# Mutating a minibinder against phosphoribosyl-AMP cyclohydrolase

The target was phosphoribosyl-AMP cyclohydrolase from Solibacter usitatus.

Target sequence: MNLDFAKSDGLVTAVIQDHASGRVLMVGYMNQEAFNKTVETGFATFWSRSRKKLWLKGESSGHRLVVKEISTDCDLDAVLVKVEAQGPGVCHEGYESCFFRRLDAGEWKVADNPTYDPGAVYGGKS

Starting binder sequence: SMSAREAIERALRANGATVDDLTPEQLARLMRRLERAQEAGGMSDEDFLRYALDLVEWILYHDDDQ

The two are predicted to dock like this:
Amino acid sequence: MNLDFAKSDGLVTAVIQDHASGRVLMVGYMNQEAFNKTVETGFATFWSRSRKKLWLKGESSGHRLVVKEISTDCDLDAVLVKVEAQGPGVCHEGYESCFFRRLDAGEWKVADNPTYDPGAVYGGKS
Amino acid sequence: SMSAREAIERALRANGATVDDLTPEQLARLMRRLERAQEAGGMSDEDFLRYALDLVEWILYHDDDQ
């Protein structure tokens, strides 16, 4: 039984979840090659549509997403990848999770603390 | 201590890229984030570079091309 890459232009949605906490960290996309690489290496590897190449997240920094479990949905068009994140967070805006804004009274409000804040992550508080 | 511009350039080189691979808006965003992290203090140069590597990687590969 194979994932249904054909349904969405050769891509499946990849939901990345922290294995220990259950927190959803980010969403990305995988083609067949990216999915195979994820399974083979044990590190979450995405397909970059904008660059048209594989994206092994954290390859340069060492902040990789270590695969602990992979599940798929009933239509085989998405995967849930449970990971152990090797760094302080996955979000380019400096948060543990890309889902750091919450809808509150019709507005999108920041609901998390940044991981680069010395008081929150690296102990660089005054 | 490493400047934000130096960290960005190193991170770009690690990804086989240069400043020319960024729009002015992308570069400005990277500069602002790294300068804010640096103003907060307490980061070693190594941690600062690792943060820059993560940010540049996202900008280069993530499909937020809007």

All structures and changes in binding were computed predictions, unconfirmed by experiment.

## Round 1: D21Q/H62F

The loop mutations D21Q/H62F were predicted to destabilize the complex, so the starting design remained the parent, the best design so far. Glutamine 21, like the aspartate, only grazed target R51, and phenylalanine 62 lay against target W55 as the histidine had. These similar contacts left the result unexplained, though elsewhere some packing against target E93, P118 and Y122 disappeared.

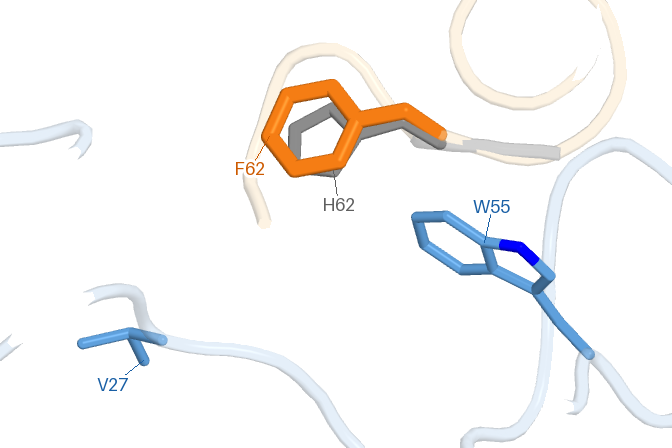
H62F beside target V27 and W55, with the old side chain gray, the new one orange and target residues blue. Each close-up shows one of several predicted models, with close polar atoms joined by dashes; the discussion ignores those that don't recur across predictions.

## Round 2: L55V/W58F

With L55V/W58F, both in helix 3, predicted stability was about unchanged, and the parent stayed. The smaller valine still reached target H92. Phenylalanine kept the tryptophan's packing against target M26, W55, H92 and C98, but gave up the contact with K57 and the hydrogen bond to H92. A smaller aromatic ring apparently sufficed for this largely nonpolar patch.

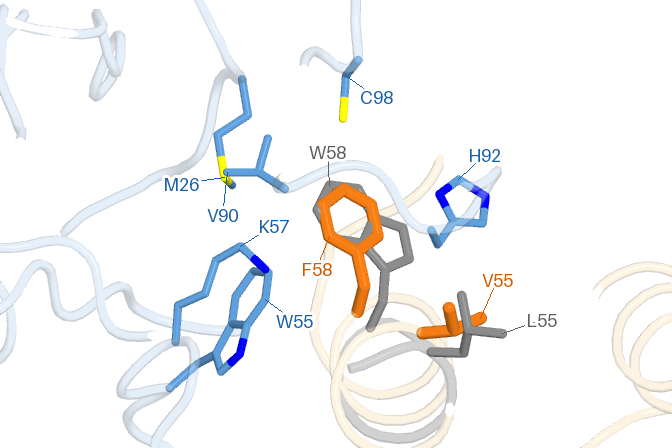
W58F and L55V among target M26, W55, H92 and C98.

## Round 3: G42H/E57Q

G42H/E57Q was predicted to destabilize the complex greatly and was discarded. The mutant could not be placed reliably on the target. In the parent, loop residue G42 hardly met the target, whereas E57 in helix 3 hydrogen-bonded to target W55 and the G58 backbone and lay against K57. Removing its negative charge beside that lysine may have hurt, but so may replacing a flexible glycine.

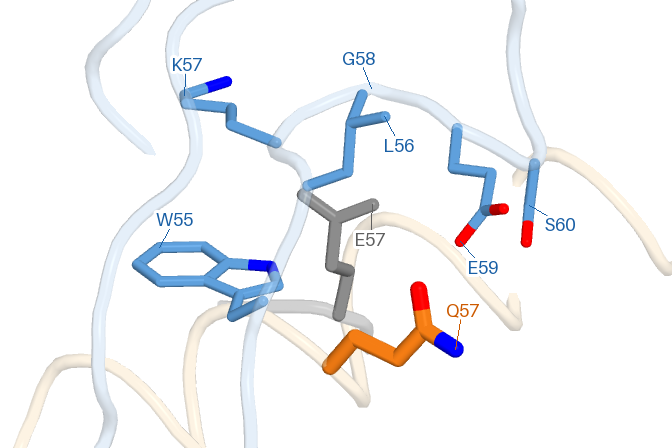
E57Q with target W55, K57, G58 and E59.

## Round 4: A40R/W58D

Next came A40R/W58D, which was predicted to destabilize the complex and was not kept. In helix 2, arginine traded the alanine's contact with target P118 for a salt bridge to D117. Aspartate 58 paired with target K57 and hydrogen-bonded to H92, but the tryptophan's broad packing was gone. The new charge pairs probably could not repay that loss.

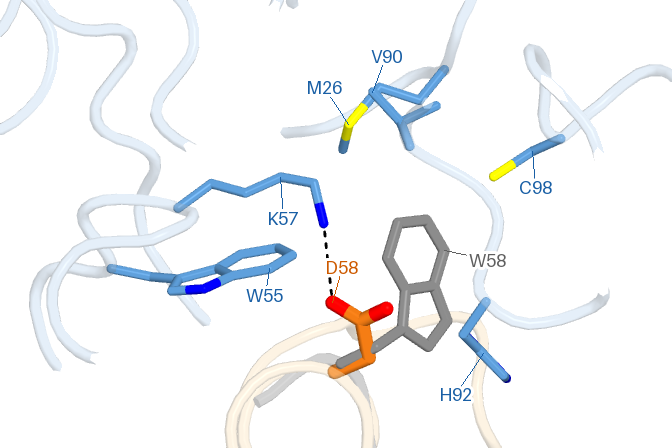
W58D amid target M26, W55, K57 and H92.

## Round 5: L55S/W58F

L55S/W58F was predicted to stabilize the complex slightly, and it became the parent. Phenylalanine covered the same target residues as the tryptophan, without the hydrogen bond. Serine 55 only brushed target H92, where leucine had packed, and binder I59 now settled against that histidine. Binder R29 also gained a salt bridge to target E93. This design differed from round 2 only at position 55, suggesting a small preference for serine over valine.

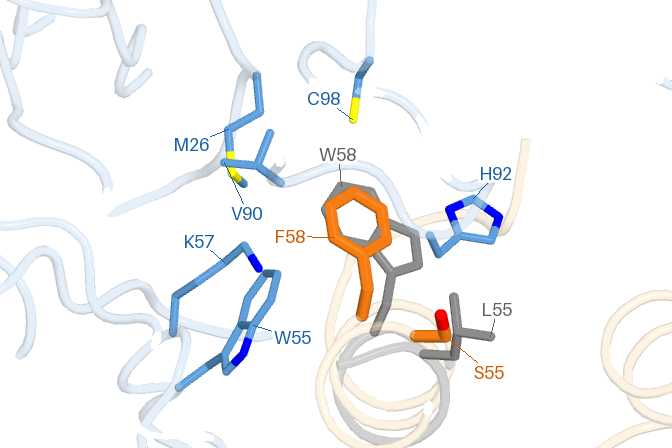
W58F and L55S near target M26, W55, H92 and C98.

## Round 6: F58D/H62E

The prediction for F58D/H62E was a destabilized complex, so the parent stood. Aspartate 58 formed a salt bridge with target K57 and still touched H92, but no longer reached M26, W55 or C98. Glutamate 62 stayed against target W55, exchanging a hydrogen bond to the V27 backbone for bonds to S50 and H92. As in round 4, polar contacts seemed a poor substitute for the ring.

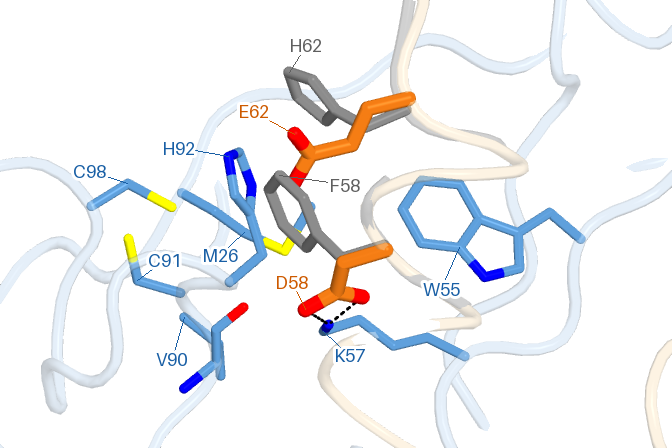
F58D and H62E with target M26, W55, K57 and H92.

## Round 7: F58Y/Y61V

F58Y/Y61V, in helix 3, was predicted to destabilize the complex severely and was dropped. No trustworthy bound arrangement emerged. The parent's Y61 had rested against target S48, R51, K53 and W55, a span that valine could hardly cover. Tyrosine 58 also brought a hydroxyl to a position that had faced largely nonpolar neighbors. Either change could have been responsible.

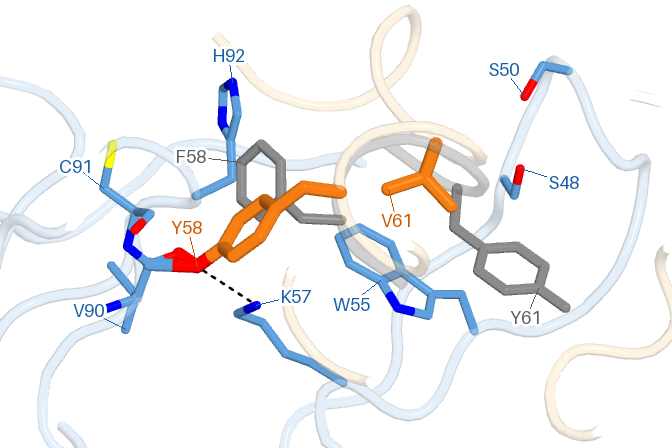
F58Y and Y61V alongside target S48, W55, K57 and H92.

## Round 8: E57H/Y61E/D63Y

For E57H/Y61E/D63Y, a large destabilization was predicted, and the parent was retained. The mutant's placement was too uncertain to read contacts from. The mutations removed the binder's glutamate beside target K57, its aromatic ring at position 61, and the loop aspartate that formed a salt bridge with target R49. All were plausible losses, but their shares could not be separated.

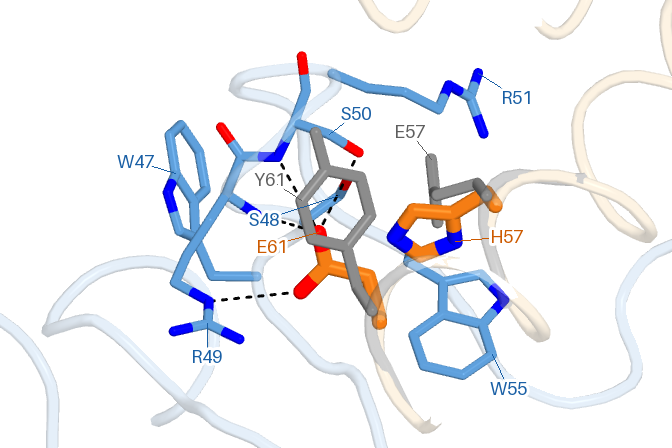
Y61E and E57H near target S48, R51 and W55, with the old binder overlaid on the new pose.

## Round 9: N15L/D21E/Y51F

N15L/D21E/Y51F left predicted stability essentially level and was not adopted. Position 15, in helix 1, only skimmed target S60 with either side chain. Glutamate 21 preserved the aspartate's salt bridge to target R51. In helix 3, phenylalanine 51 sat against target G94 and Y116 just as tyrosine had, suggesting that the hydroxyl contributed little in this parent.

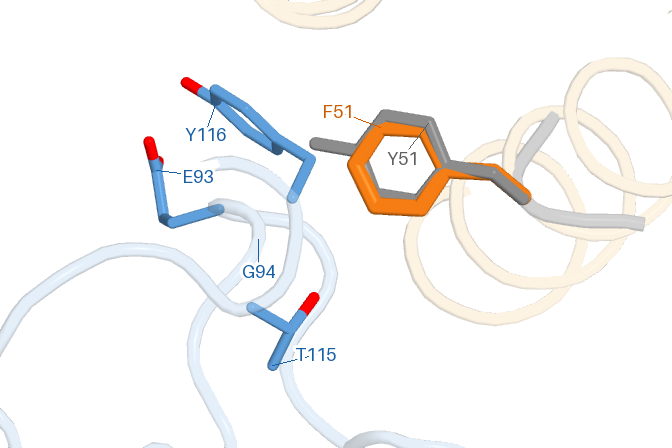
Y51F beside target E93, G94 and Y116.

## Round 10: L53Q/F58R

L53Q/F58R was predicted to destabilize the complex sharply and was set aside. Glutamine 53, in helix 3, kept the leucine's contacts with target S60 and S61 and added a hydrogen bond. Arginine 58, however, left the phenylalanine's patch for target E96. The whole binder shifted, its R29 and R33 switching from target E93 to E96. A long, charged side chain probably suited the patch poorly.

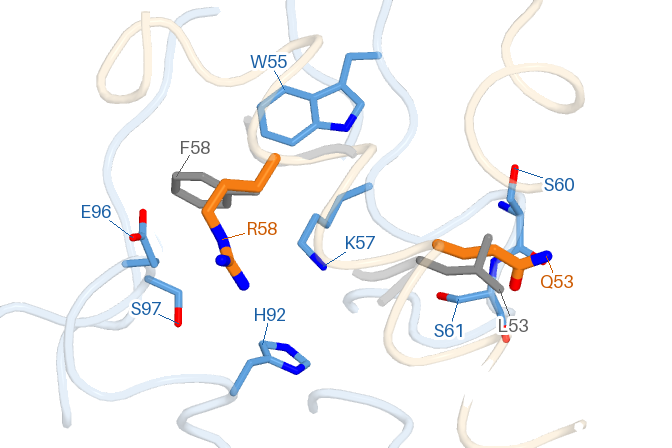
F58R and L53Q with target W55, S60, S61, H92 and E96.

## Round 11: D21E/F58H

The pair D21E/F58H was predicted to destabilize the complex, leaving the parent in place. Position 21 held its salt bridge to target R51. Histidine 58 touched target H92 and hydrogen-bonded to the V90 backbone, but lost M26, W55, K57 and C98. Since D21E had been tolerated in round 9, the smaller, more polar ring was the likelier cause.

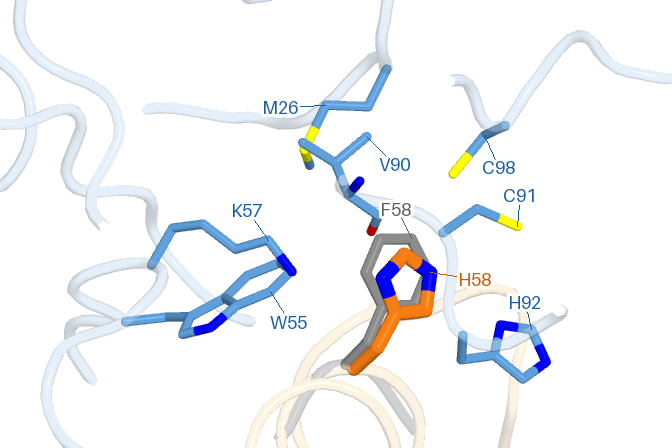
F58H among target M26, W55, V90 and H92.

## Round 12: F58D/H62E/Q66S

Destabilization was also the prediction for F58D/H62E/Q66S, which went no further. Aspartate 58 again exchanged most of the ring's packing for a salt bridge to target K57, and glutamate 62 again bonded to target S50 and H92. At the binder's tail, serine 66 hydrogen-bonded to target R49, whereas glutamine had engaged H92. That addition did not rescue the pair from round 6.

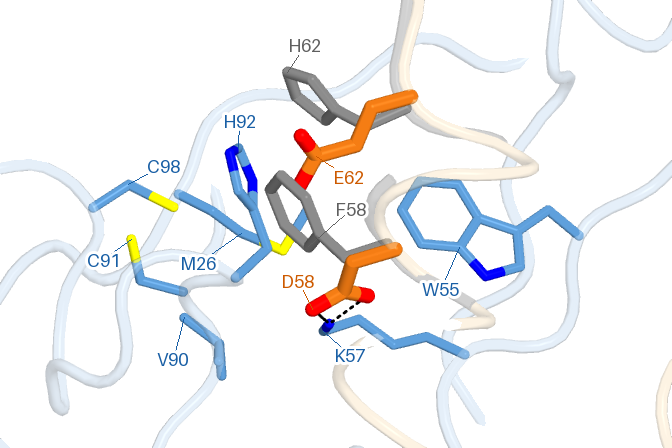
F58D and H62E beside target W55, K57, H92 and C98.

## Round 13: R33A/D47E/L53K

R33A/D47E/L53K was predicted to stabilize the complex, and all three mutations entered the parent. In helix 2, alanine gave up the arginine's salt bridge to target E93 and its hydrogen bond to the H92 backbone. Binder Y51 meanwhile gained hydrogen bonds to the backbone of target H92 and G94, perhaps because the arginine had made room.

In helix 3, neither acid at position 47 made a lasting contact, and lysine 53 lay along target S60 and S61 as leucine had. Its polar tip may have suited those serines, but no single mutation could be credited.

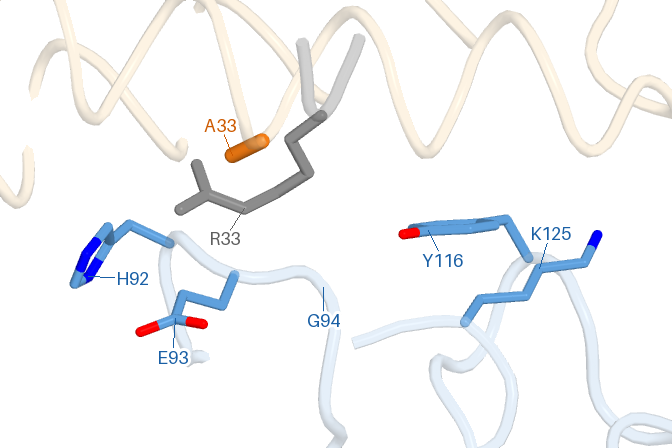
R33A near target H92, E93, G94 and Y116.

## Round 14: E57R/I59D/Y61W

With E57R/I59D/Y61W, all in helix 3, the complex was predicted to be far less stable, and the parent was unchanged. Arginine 57 paired with target E59 but lost the glutamate's hydrogen bonds to W55 and the G58 and E59 backbone. Aspartate 59 hydrogen-bonded to target H92, putting a charge where isoleucine had packed. Tryptophan 61 kept most of the tyrosine's contacts but missed target K53. The binder also moved on the target, possibly because of the charge reversal at 57.

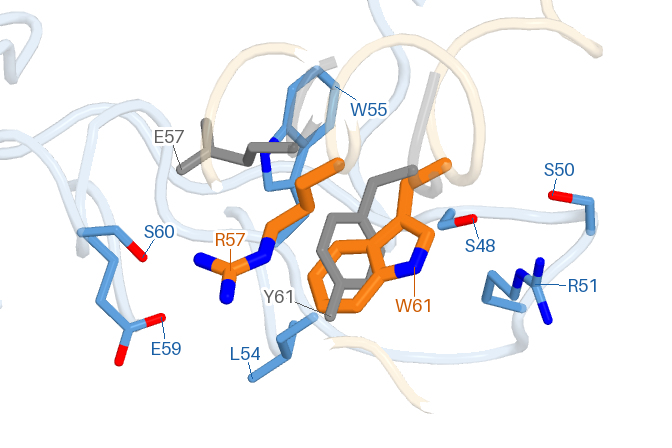
Y61W and E57R with target S48, R51, W55 and E59.

## Round 15: M43L/Y51F

A slight stabilization was predicted for M43L/Y51F, and the pair was carried forward. Leucine 43, in the loop before helix 3, kept the methionine's contact with target Y116. Phenylalanine 51 lost the tyrosine's hydrogen bonds but touched target E93 as well as G94 and Y116. Nonpolar packing may have improved, although Y51F had been part of a neutral result in round 9, so the source of the gain stayed uncertain.

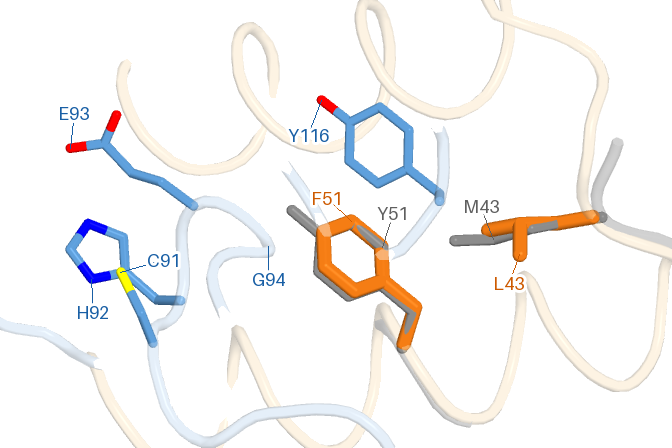
Y51F and M43L beside target E93, G94 and Y116.

## Round 16: R36Q/E39Q

R36Q/E39Q, in helix 2, made no appreciable difference to predicted stability and was not kept. Glutamine 36 lost the arginine's salt bridge to target E93 and made only glancing contact with Y116, K125 and S126. Position 39 had no steady partner before or after. Either the bridge mattered little, or new contacts from binder D64 to target R49 and S50 offset its loss.

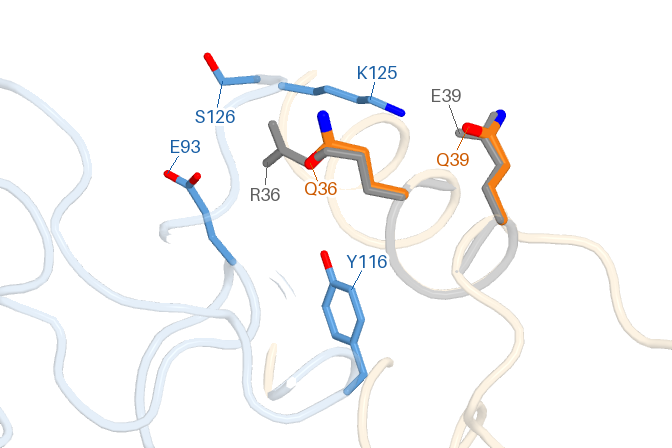
R36Q and E39Q with target E93, Y116, K125 and S126.

## Round 17: D21E/S55L

D21E/S55L was predicted to destabilize the complex and was rejected. Glutamate 21 gained a salt bridge to target R51, which the aspartate only grazed in this parent. Leucine 55 still touched target H92 but lost the serine's hydrogen bond to its backbone. Binder I59 also parted from target H92, and binder F51 from target E93. Together with round 5, this suggested that a small residue at 55 let its neighbors fit more closely.

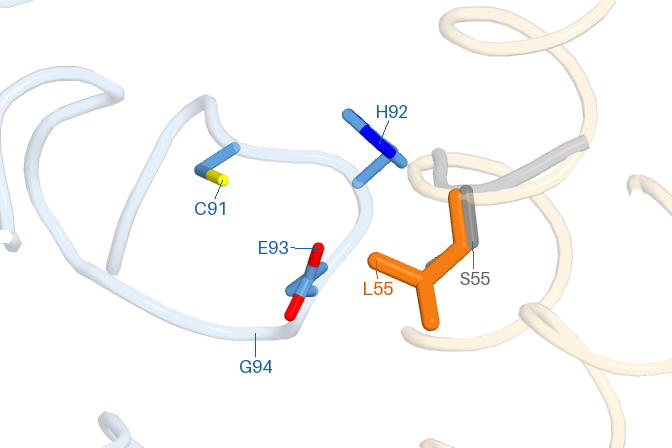
S55L next to target C91, H92, E93 and G94.

## The design carrying R33A/M43L/D47E/Y51F/L53K/L55S/W58F

The best design overall was the parent from round 15, which combined the mutations of rounds 5, 13 and 15. It was predicted to form a far more stable complex than the starting design, with a confidently modelled interface.

Final binder sequence: SMSAREAIERALRANGATVDDLTPEQLARLMRALERAQEAGGLSDEEFLRFAKDSVEFILYHDDDQ

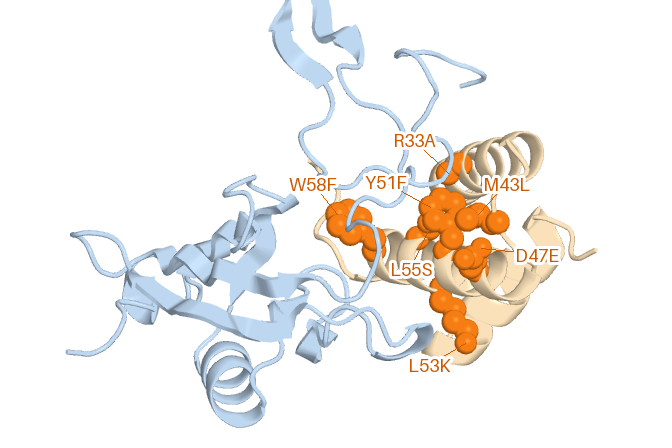
The whole final complex, with the target pale blue, the binder pale orange and side chains that differ from the start as orange spheres.

So what did this target want? The predictions favored an interface carried by helix 3 and the loop after it. At binder position 58, they favored phenylalanine or tryptophan against target M26, W55, H92 and C98. Nearby, they leaned toward a small serine at 55, which shared target H92 with binder I59. On the flank, the best design set nonpolar A37, A40, L43 and F51 around target Y116, and it had alanine at 33 and lysine at 53, though their individual benefits were never isolated.

The favored designs also kept glutamate at 57 for hydrogen bonds to target W55 and the nearby backbone, tyrosine at 61 across target S48, R51, K53 and W55, and aspartate at 63 opposite target R49. Every round that changed any of these was predicted to destabilize the complex greatly, always with other mutations present. Binder D54 hydrogen-bonded to target S61 and H63 but was never varied.

The predictions argued against disturbing those positions, against aspartate, arginine or histidine at 58, and against trading broad aromatic packing for an extra salt bridge.